# Nanobody mutations against the DNA repair protein RecO

Target, RecO from the Parcubacteria group: MLTIVLSRRDFREADQIISCYTKAKGKVELLARGVKKITSKNSAHLEPFSLVDIEIAPGKGIGHLTKVQPINYFSSIRNDLQKSLSAGYVVSLLDKILHVGEKDERIFELLFGWLEHLNFQFSIFNFQLLDGFIVKLLNCLGYDITQTGGLSLELKKDLELLKNSDWQVISECANQITGNDKLHQFIYNFLVERLERRVVDWVK

Starting nanobody (VHH): EVQLVESGGGLVQAGGSLRLFCAASGFTFSNDVVAWLRQAPGKRREWVALINFSGFKNYADSVKDRFTISRDNAKNTVSLQMNSLKPEDTAIYFCARFLFIQPTLWGQGTQVTVSS

Folding the sequences together gives this model.
Amino acid sequence: MLTIVLSRRDFREADQIISCYTKAKGKVELLARGVKKITSKNSAHLEPFSLVDIEIAPGKGIGHLTKVQPINYFSSIRNDLQKSLSAGYVVSLLDKILHVGEKDERIFELLFGWLEHLNFQFSIFNFQLLDGFIVKLLNCLGYDITQTGGLSLELKKDLELLKNSDWQVISECANQITGNDKLHQFIYNFLVERLERRVVDWVK
Amino acid sequence: EVQLVESGGGLVQAGGSLRLFCAASGFTFSNDVVAWLRQAPGKRREWVALINFSGFKNYADSVKDRFTISRDNAKNTVSLQMNSLKPEDTAIYFCARFLFIQPTLWGQGTQVTVSS
């Protein structure tokens, strides 16, 4: 099944628990046996935000990862510090806020499309791409930030741009978005309020 | 006063190993992103490895599979295990704290020298 890796953590001496967002089943946690062994062929394919095709076997409590076919490592992201920090933040955030078994193909396509854009784009990274990801994610979760009461005309325009535009438009319009601190702070506060959880601010 | 202090540098032969440490003083690592960067003589500073608040890790291609970054919240440190060292790894190694993409604090650096 088509899958993006969110995180990996050590389990026993040779194994790991892999947190994944799958297209077919949403968020799952999987046991990867022997993945820390030097002879393991799967370890290099399970780096966070990698796109992979996986096979799962039933297990007691959680599924077992049996096969991993690499699709896209997103090497251009990994070779750029700012892009790496952004992608790492996004998969860490999703791993924290999404529940196991919570299926939404729109969230899968959002994450995949954002990673593809970030990997394909070699221009200077701007954090409007991350603000845009969060606005679109909130919309997938049922929270339309553009419907907040009391928005100034400028703030509403910027939020609608982030919500409704594709990534190339957002990248091209980044210099036209005024009040970046105000826009970002509003998005961050909205996210924290709706999730009722502490999340790391990607600016501050 | 808030600072980062690197340690563990030194002279090692090619193929050898070193472990670098980055210790926070005057604050506790919590939501920080910590990166290791290095600067070889006459070259620009380049990034090496990073670790975020939730344990996400990433590495430059030149050190991938040889270097491992780790975070120990109990000791308030971040470490860099460097294996299979090459002469090309000779540099001053810096740790840096990031609030997202912006470096907000730098260490003084520790020298790593790899002899052939």

The site on RecO centers on a helical stretch carrying L81, S84, L85, G88, Y89 and S92. Around it lie target residues P48 and F49, a hydrophobic group of F125, F127 and L130, and a loop running from R198 to K204. Numbering is sequential along each chain and follows no antibody scheme.

All structures and binding outcomes here are computed predictions, with nothing measured. Each step mutates the parent sequence, meaning the best design so far, and is compared with it.

## 1. F56H

In the binder's CDR2, F56 rests against target P48, F49 and G88. With histidine there, predicted binding is much weaker. The mutant has no reliable modeled placement, so its contacts are unknown, but a smaller, more polar ring probably suits this nonpolar patch poorly.

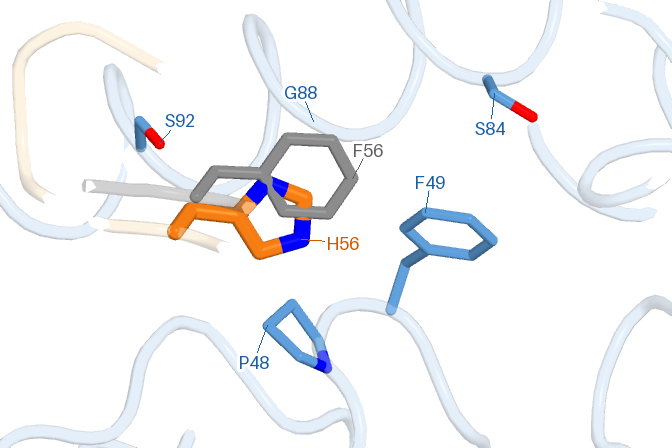
F56H with target P48, F49 and G88, showing the old side chain in gray, the new one in orange and target residues in blue. Each close-up shows one of several predicted models, with close polar atoms joined by dashes; a bond that most other predictions lack is treated as absent in the text.

## 2. S54D

S54 of CDR2 forms a hydrogen bond with target S92. Aspartate is predicted to weaken binding greatly. No dependable complex emerges, though a plausible cause is the cost of pushing a charge into a space suited to a small, neutral hydroxyl.

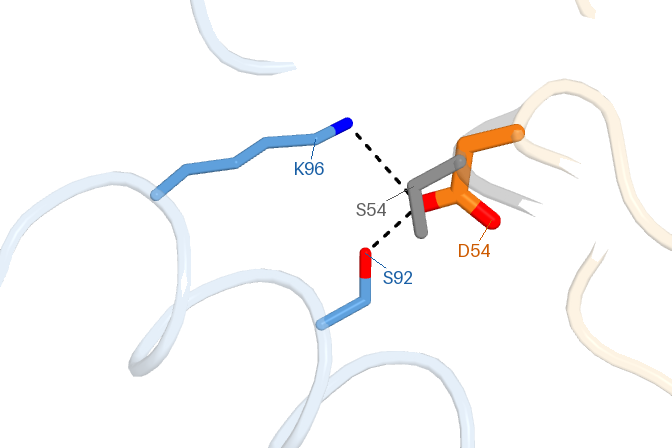
S54D beside target S92 and K96.

## 3. L50F

Binder L50, also in CDR2, contacts target L85. Predicted affinity increases with phenylalanine, and L50F enters the parent sequence.

The ring reaches target L81 and S84 as well as L85. Broader coverage of the helix seems to outweigh losses elsewhere, which include the hydrogen bonds from binder D61 and K64 to target N79 and Y73.

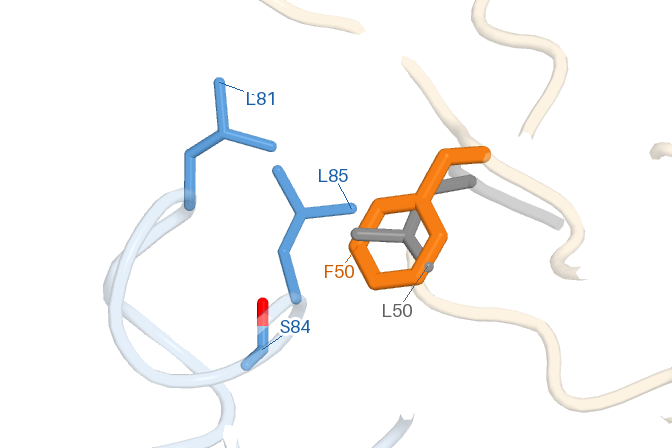
L50F with target L81, S84 and L85.

## 4. F53Y+F56S

In the parent's CDR2, F53 lies against target Y89 and S92, while F56 covers target P48, F49 and G88. The pair is computed to be highly unfavorable.

Y53 keeps its neighbors and adds target V200, but S56 only grazes target S7, R8 and P48. The binder shifts, and its N58 loses a hydrogen bond to target S84. Removing the ring at 56 likely contributes, although this step cannot separate the mutations.

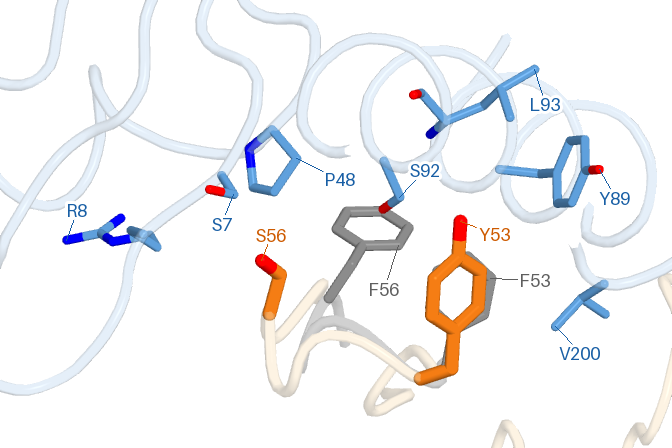
F53Y+F56S among target S7, R8, P48, Y89, S92 and V200.

## 5. S54N

Asparagine replaces binder S54, a hydrogen-bond partner of target S92. The mutant underperforms in silico. N54 sits against S92 and bonds to its backbone. Together with S54D, this suggests that a side chain longer than serine fits less well even when uncharged.

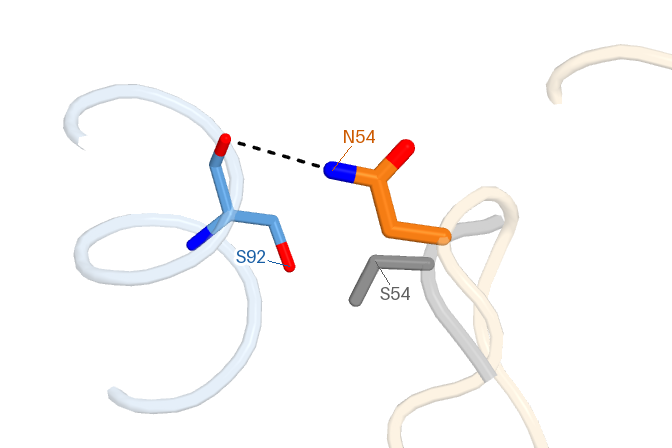
S54N next to target S92.

## 6. F50M

Binder F50 spans target L81, S84 and L85. Predicted affinity decreases sharply with methionine.

M50 keeps the leucines but loses S84, and binder F100 parts from target F125 and F127. The hydrogen bonds from binder D61 and K64 return without rescuing the design. A broad, rigid ring probably seats the helix better than a flexible chain does.

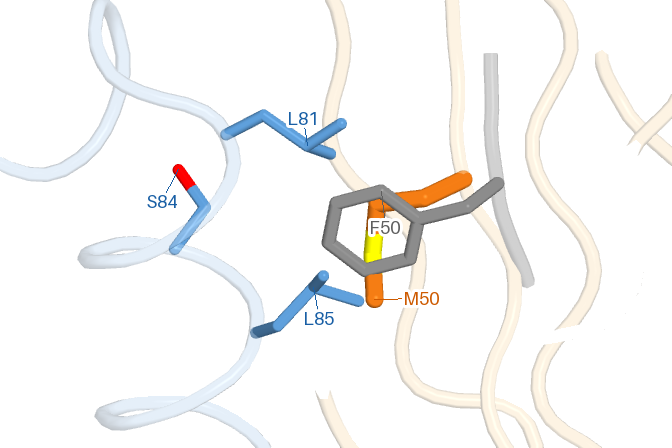
F50M with target L81, S84 and L85.

## 7. N58R

N58 in CDR2 hydrogen-bonds to target S84 and to the backbone of target R78. Arginine makes predicted binding far weaker. The binder cannot be placed with confidence, so the reason is tentative: a long, charged side chain may be unable to reproduce the close bonds of a short amide.

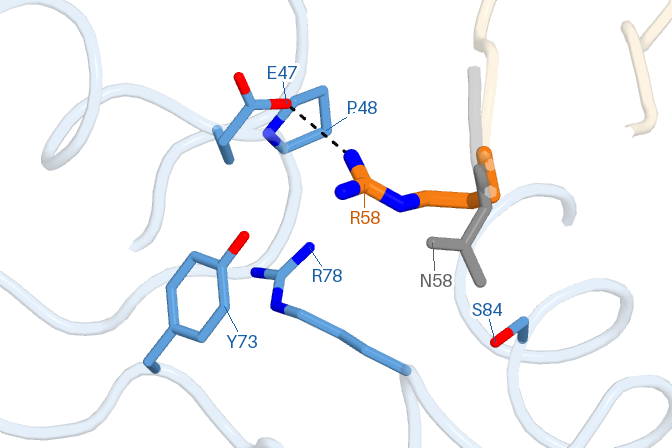
N58R amid target E47, Y73, R78 and S84.

## 8. Y59E

Y59 of CDR2 makes only glancing contact with target R78. Glutamate is computed to be strongly unfavorable.

E59 finds no lasting partner on the target. Binder N58 loses its bond to target S84, and binder F100 loses target S86 and F125. Direct contacts at 59 do not explain the result; the tyrosine may help hold the binder's own surface in shape.

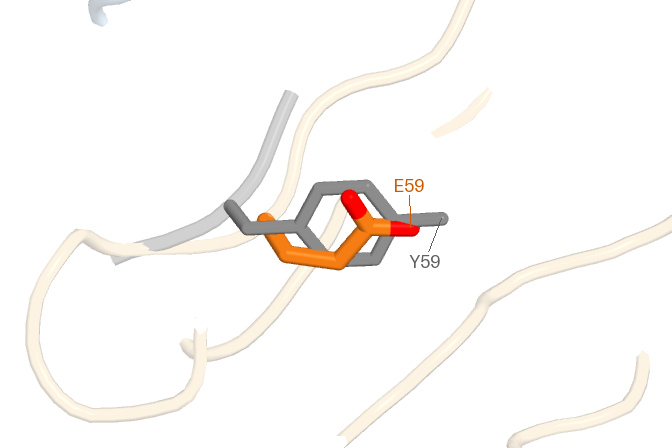
Y59E with the old binder laid onto the new pose and no target residue near enough to draw.

## 9. F100G

In CDR3, F100 nestles among target S86, Y89, F125, F127, L130 and W202. The glycine mutant outperforms the parent in silico, so F100G is carried forward with L50F.

G100 merely brushes target D201, W202 and V203. Binder I101 leaves target L85 but gains a hydrogen bond from its backbone to target Q82, and binder K64 bonds to target Y73 again. The contacts do not readily explain a gain after so much packing is lost. Glycine may relieve crowding or let the loop adopt a better shape.

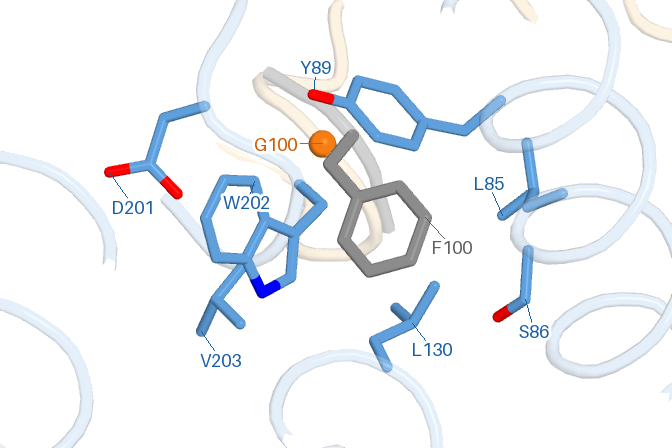
F100G with target S86, Y89, L130, D201, W202 and V203.

## 10. N52D

N52 of CDR2 shares a hydrogen bond with target S92. Predicted binding is much weaker with aspartate.

D52 hardly reaches S92, and binder F53 also loses contact with that serine. Aspartate is about the same size as asparagine, so the likely problem is its charge or its lack of a hydrogen-bond donor.

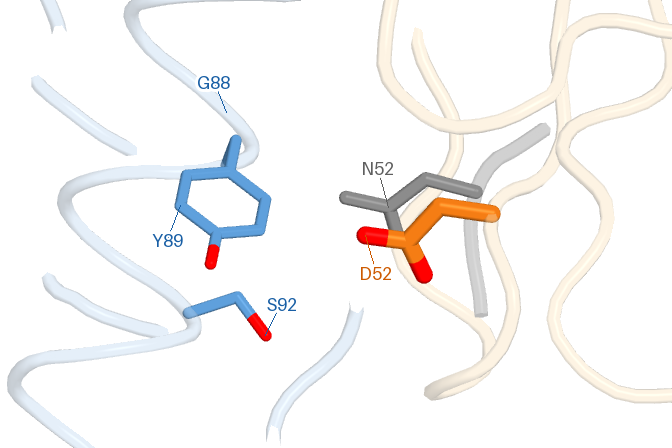
N52D near target G88, Y89 and S92.

## 11. N52H

Binder N52, bonded to target S92 in the parent, now becomes histidine. Predicted affinity decreases steeply.

H52 loses the bond and only skims target G88. Binder F50 comes off target L85, and binder F53 off target Y89 and S92. Histidine can donate a hydrogen bond, but its ring apparently has the wrong shape for this spot.

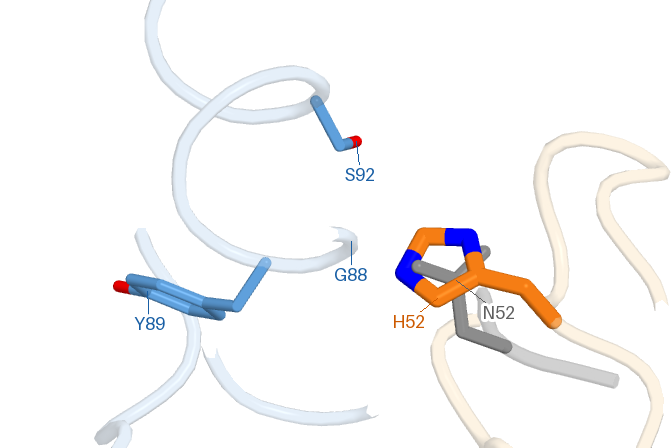
N52H near target G88, Y89 and S92.

## 12. N52W+G100F

The parent's N52 bonds to target S92, and its G100 lightly touches target D201, W202 and V203. This combination underperforms by a wide margin in silico.

W52 leans on target G88 and Y89 without the S92 bond, while binder F53 loses target Y89, S92 and V200. The restored F100 lies against target D201, V203 and K204, away from its earlier hydrophobic partners. Tryptophan may crowd out F53, but neither mutation can be blamed individually.

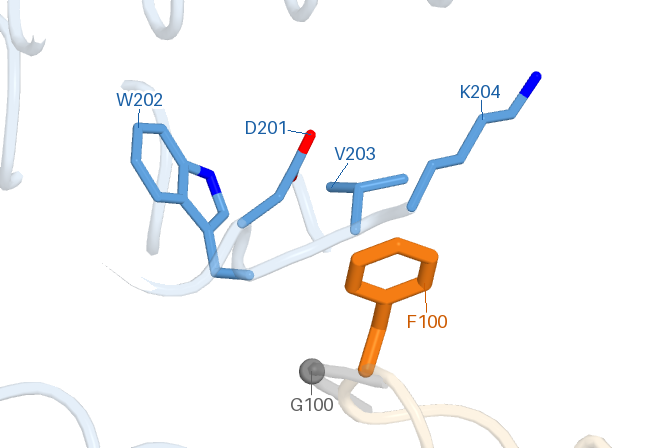
G100F with target D201, W202, V203 and K204.

## 13. F56Y

Tyrosine takes the place of binder F56, which covers target P48, F49 and G88. Predicted binding is essentially unchanged, and the parent keeps F56.

Y56 preserves the packing and adds a hydrogen bond to target R78, while binder K64 loses its bond to target Y73. The shared benzene ring appears to be what matters, with the hydroxyl bringing no net benefit.

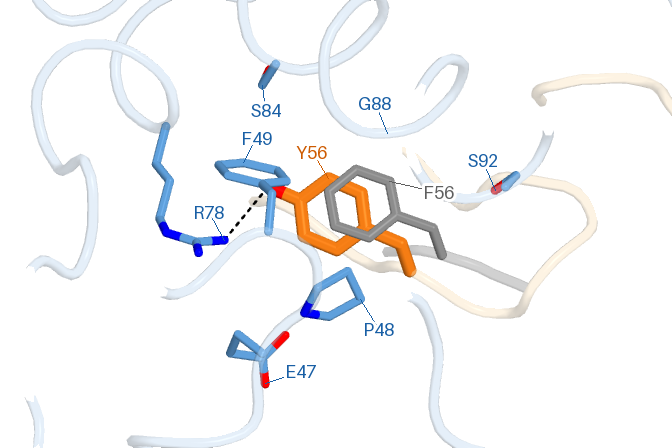
F56Y with target P48, F49, R78 and G88.

## 14. L99T

L99 in CDR3 lies against target K204. Threonine is predicted to weaken binding severely.

T99 still contacts K204, while target L85 loses binder V33 and gains binder I101. These small changes do not account for the size of the effect. A side chain that branches close to the backbone might alter the loop's conformation.

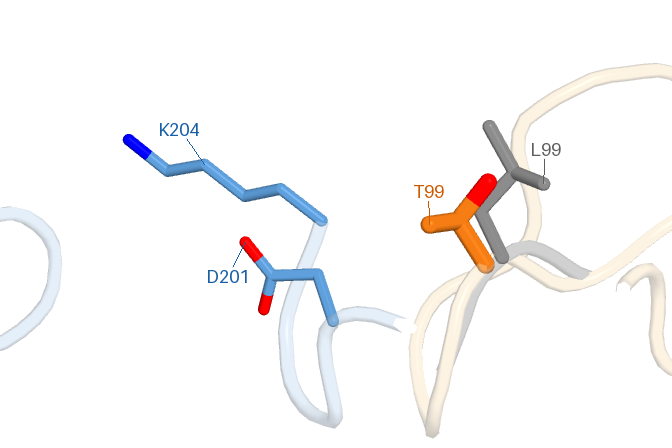
L99T beside target D201 and K204.

## 15. N31D+I101F

N31 in CDR1 touches target V200. I101 in CDR3 contacts target F125 and L130, and its backbone bonds to target Q82. The pair is computed to be favorable, and both mutations join the parent sequence.

D31 keeps V200 and forms a salt bridge with target R198. F101 retains the isoleucine's contacts and extends to target L85, S86, Y89 and F127, covering much of the surface that binder F100 once occupied. Binder L99 loses target K204. Charge pairing and fuller hydrophobic packing could each help, but their shares are unknown.

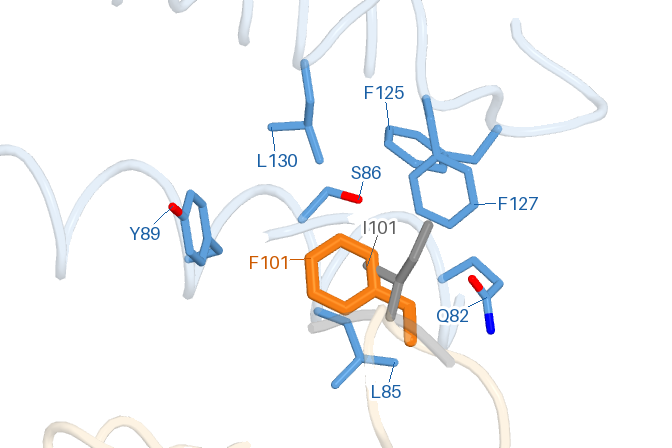
I101F among target Q82, L85, S86, Y89, F125, F127 and L130.

## 16. F56S

Binder F56, still set against target P48, F49 and G88, changes to serine with no accompanying mutation. Predicted affinity decreases, and F56 stays.

S56 makes only faint contact with target P48 and S92, and binder N58 loses its bonds to target R78 and S84. The ring probably both covers the nonpolar patch and steadies the neighboring part of CDR2.

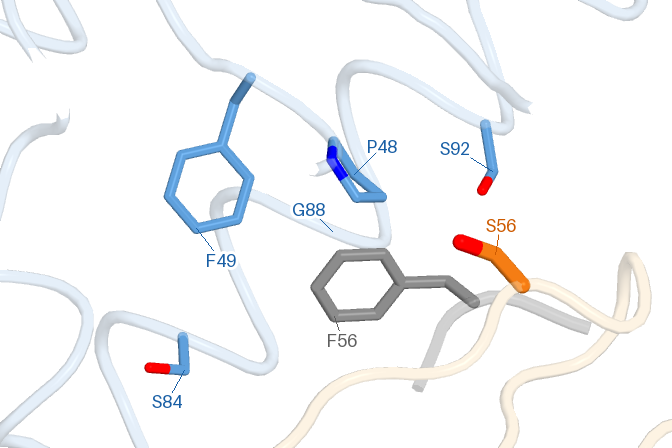
F56S with target P48, F49, G88 and S92.

## The best design

The best design carries N31D+L50F+F100G+I101F. Its predicted binding is much stronger than that of the starting nanobody, and its interface is modeled with confidence.

Final sequence: EVQLVESGGGLVQAGGSLRLFCAASGFTFSDDVVAWLRQAPGKRREWVAFINFSGFKNYADSVKDRFTISRDNAKNTVSLQMNSLKPEDTAIYFCARFLGFQPTLWGQGTQVTVSS

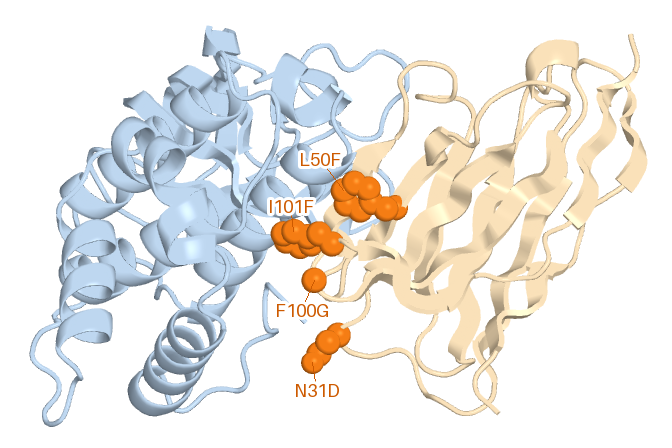
The final complex, with the target in pale blue, the binder in pale orange and side chains that differ from the start as orange spheres.

## What RecO wants from a binder

The predictions favor aromatic rings on and around the target's central helix. Binder F50 covers target L81 and L85, F53 meets target Y89 and V200, and phenylalanine or tyrosine at 56 covers target P48, F49 and G88. In CDR3 they favor leucine at 99 and glycine at 100. Phenylalanine at 101, facing target F125, F127 and L130, is favored together with aspartate at 31, facing target R198.

Between the rings, the preferred residues are small, neutral and polar: binder N52 and S54 for target S92, and binder N58 for target S84 and the R78 backbone. The models argue against added charge or bulk at these positions, and against methionine at 50, histidine or serine at 56, glutamate at 59 and threonine at 99.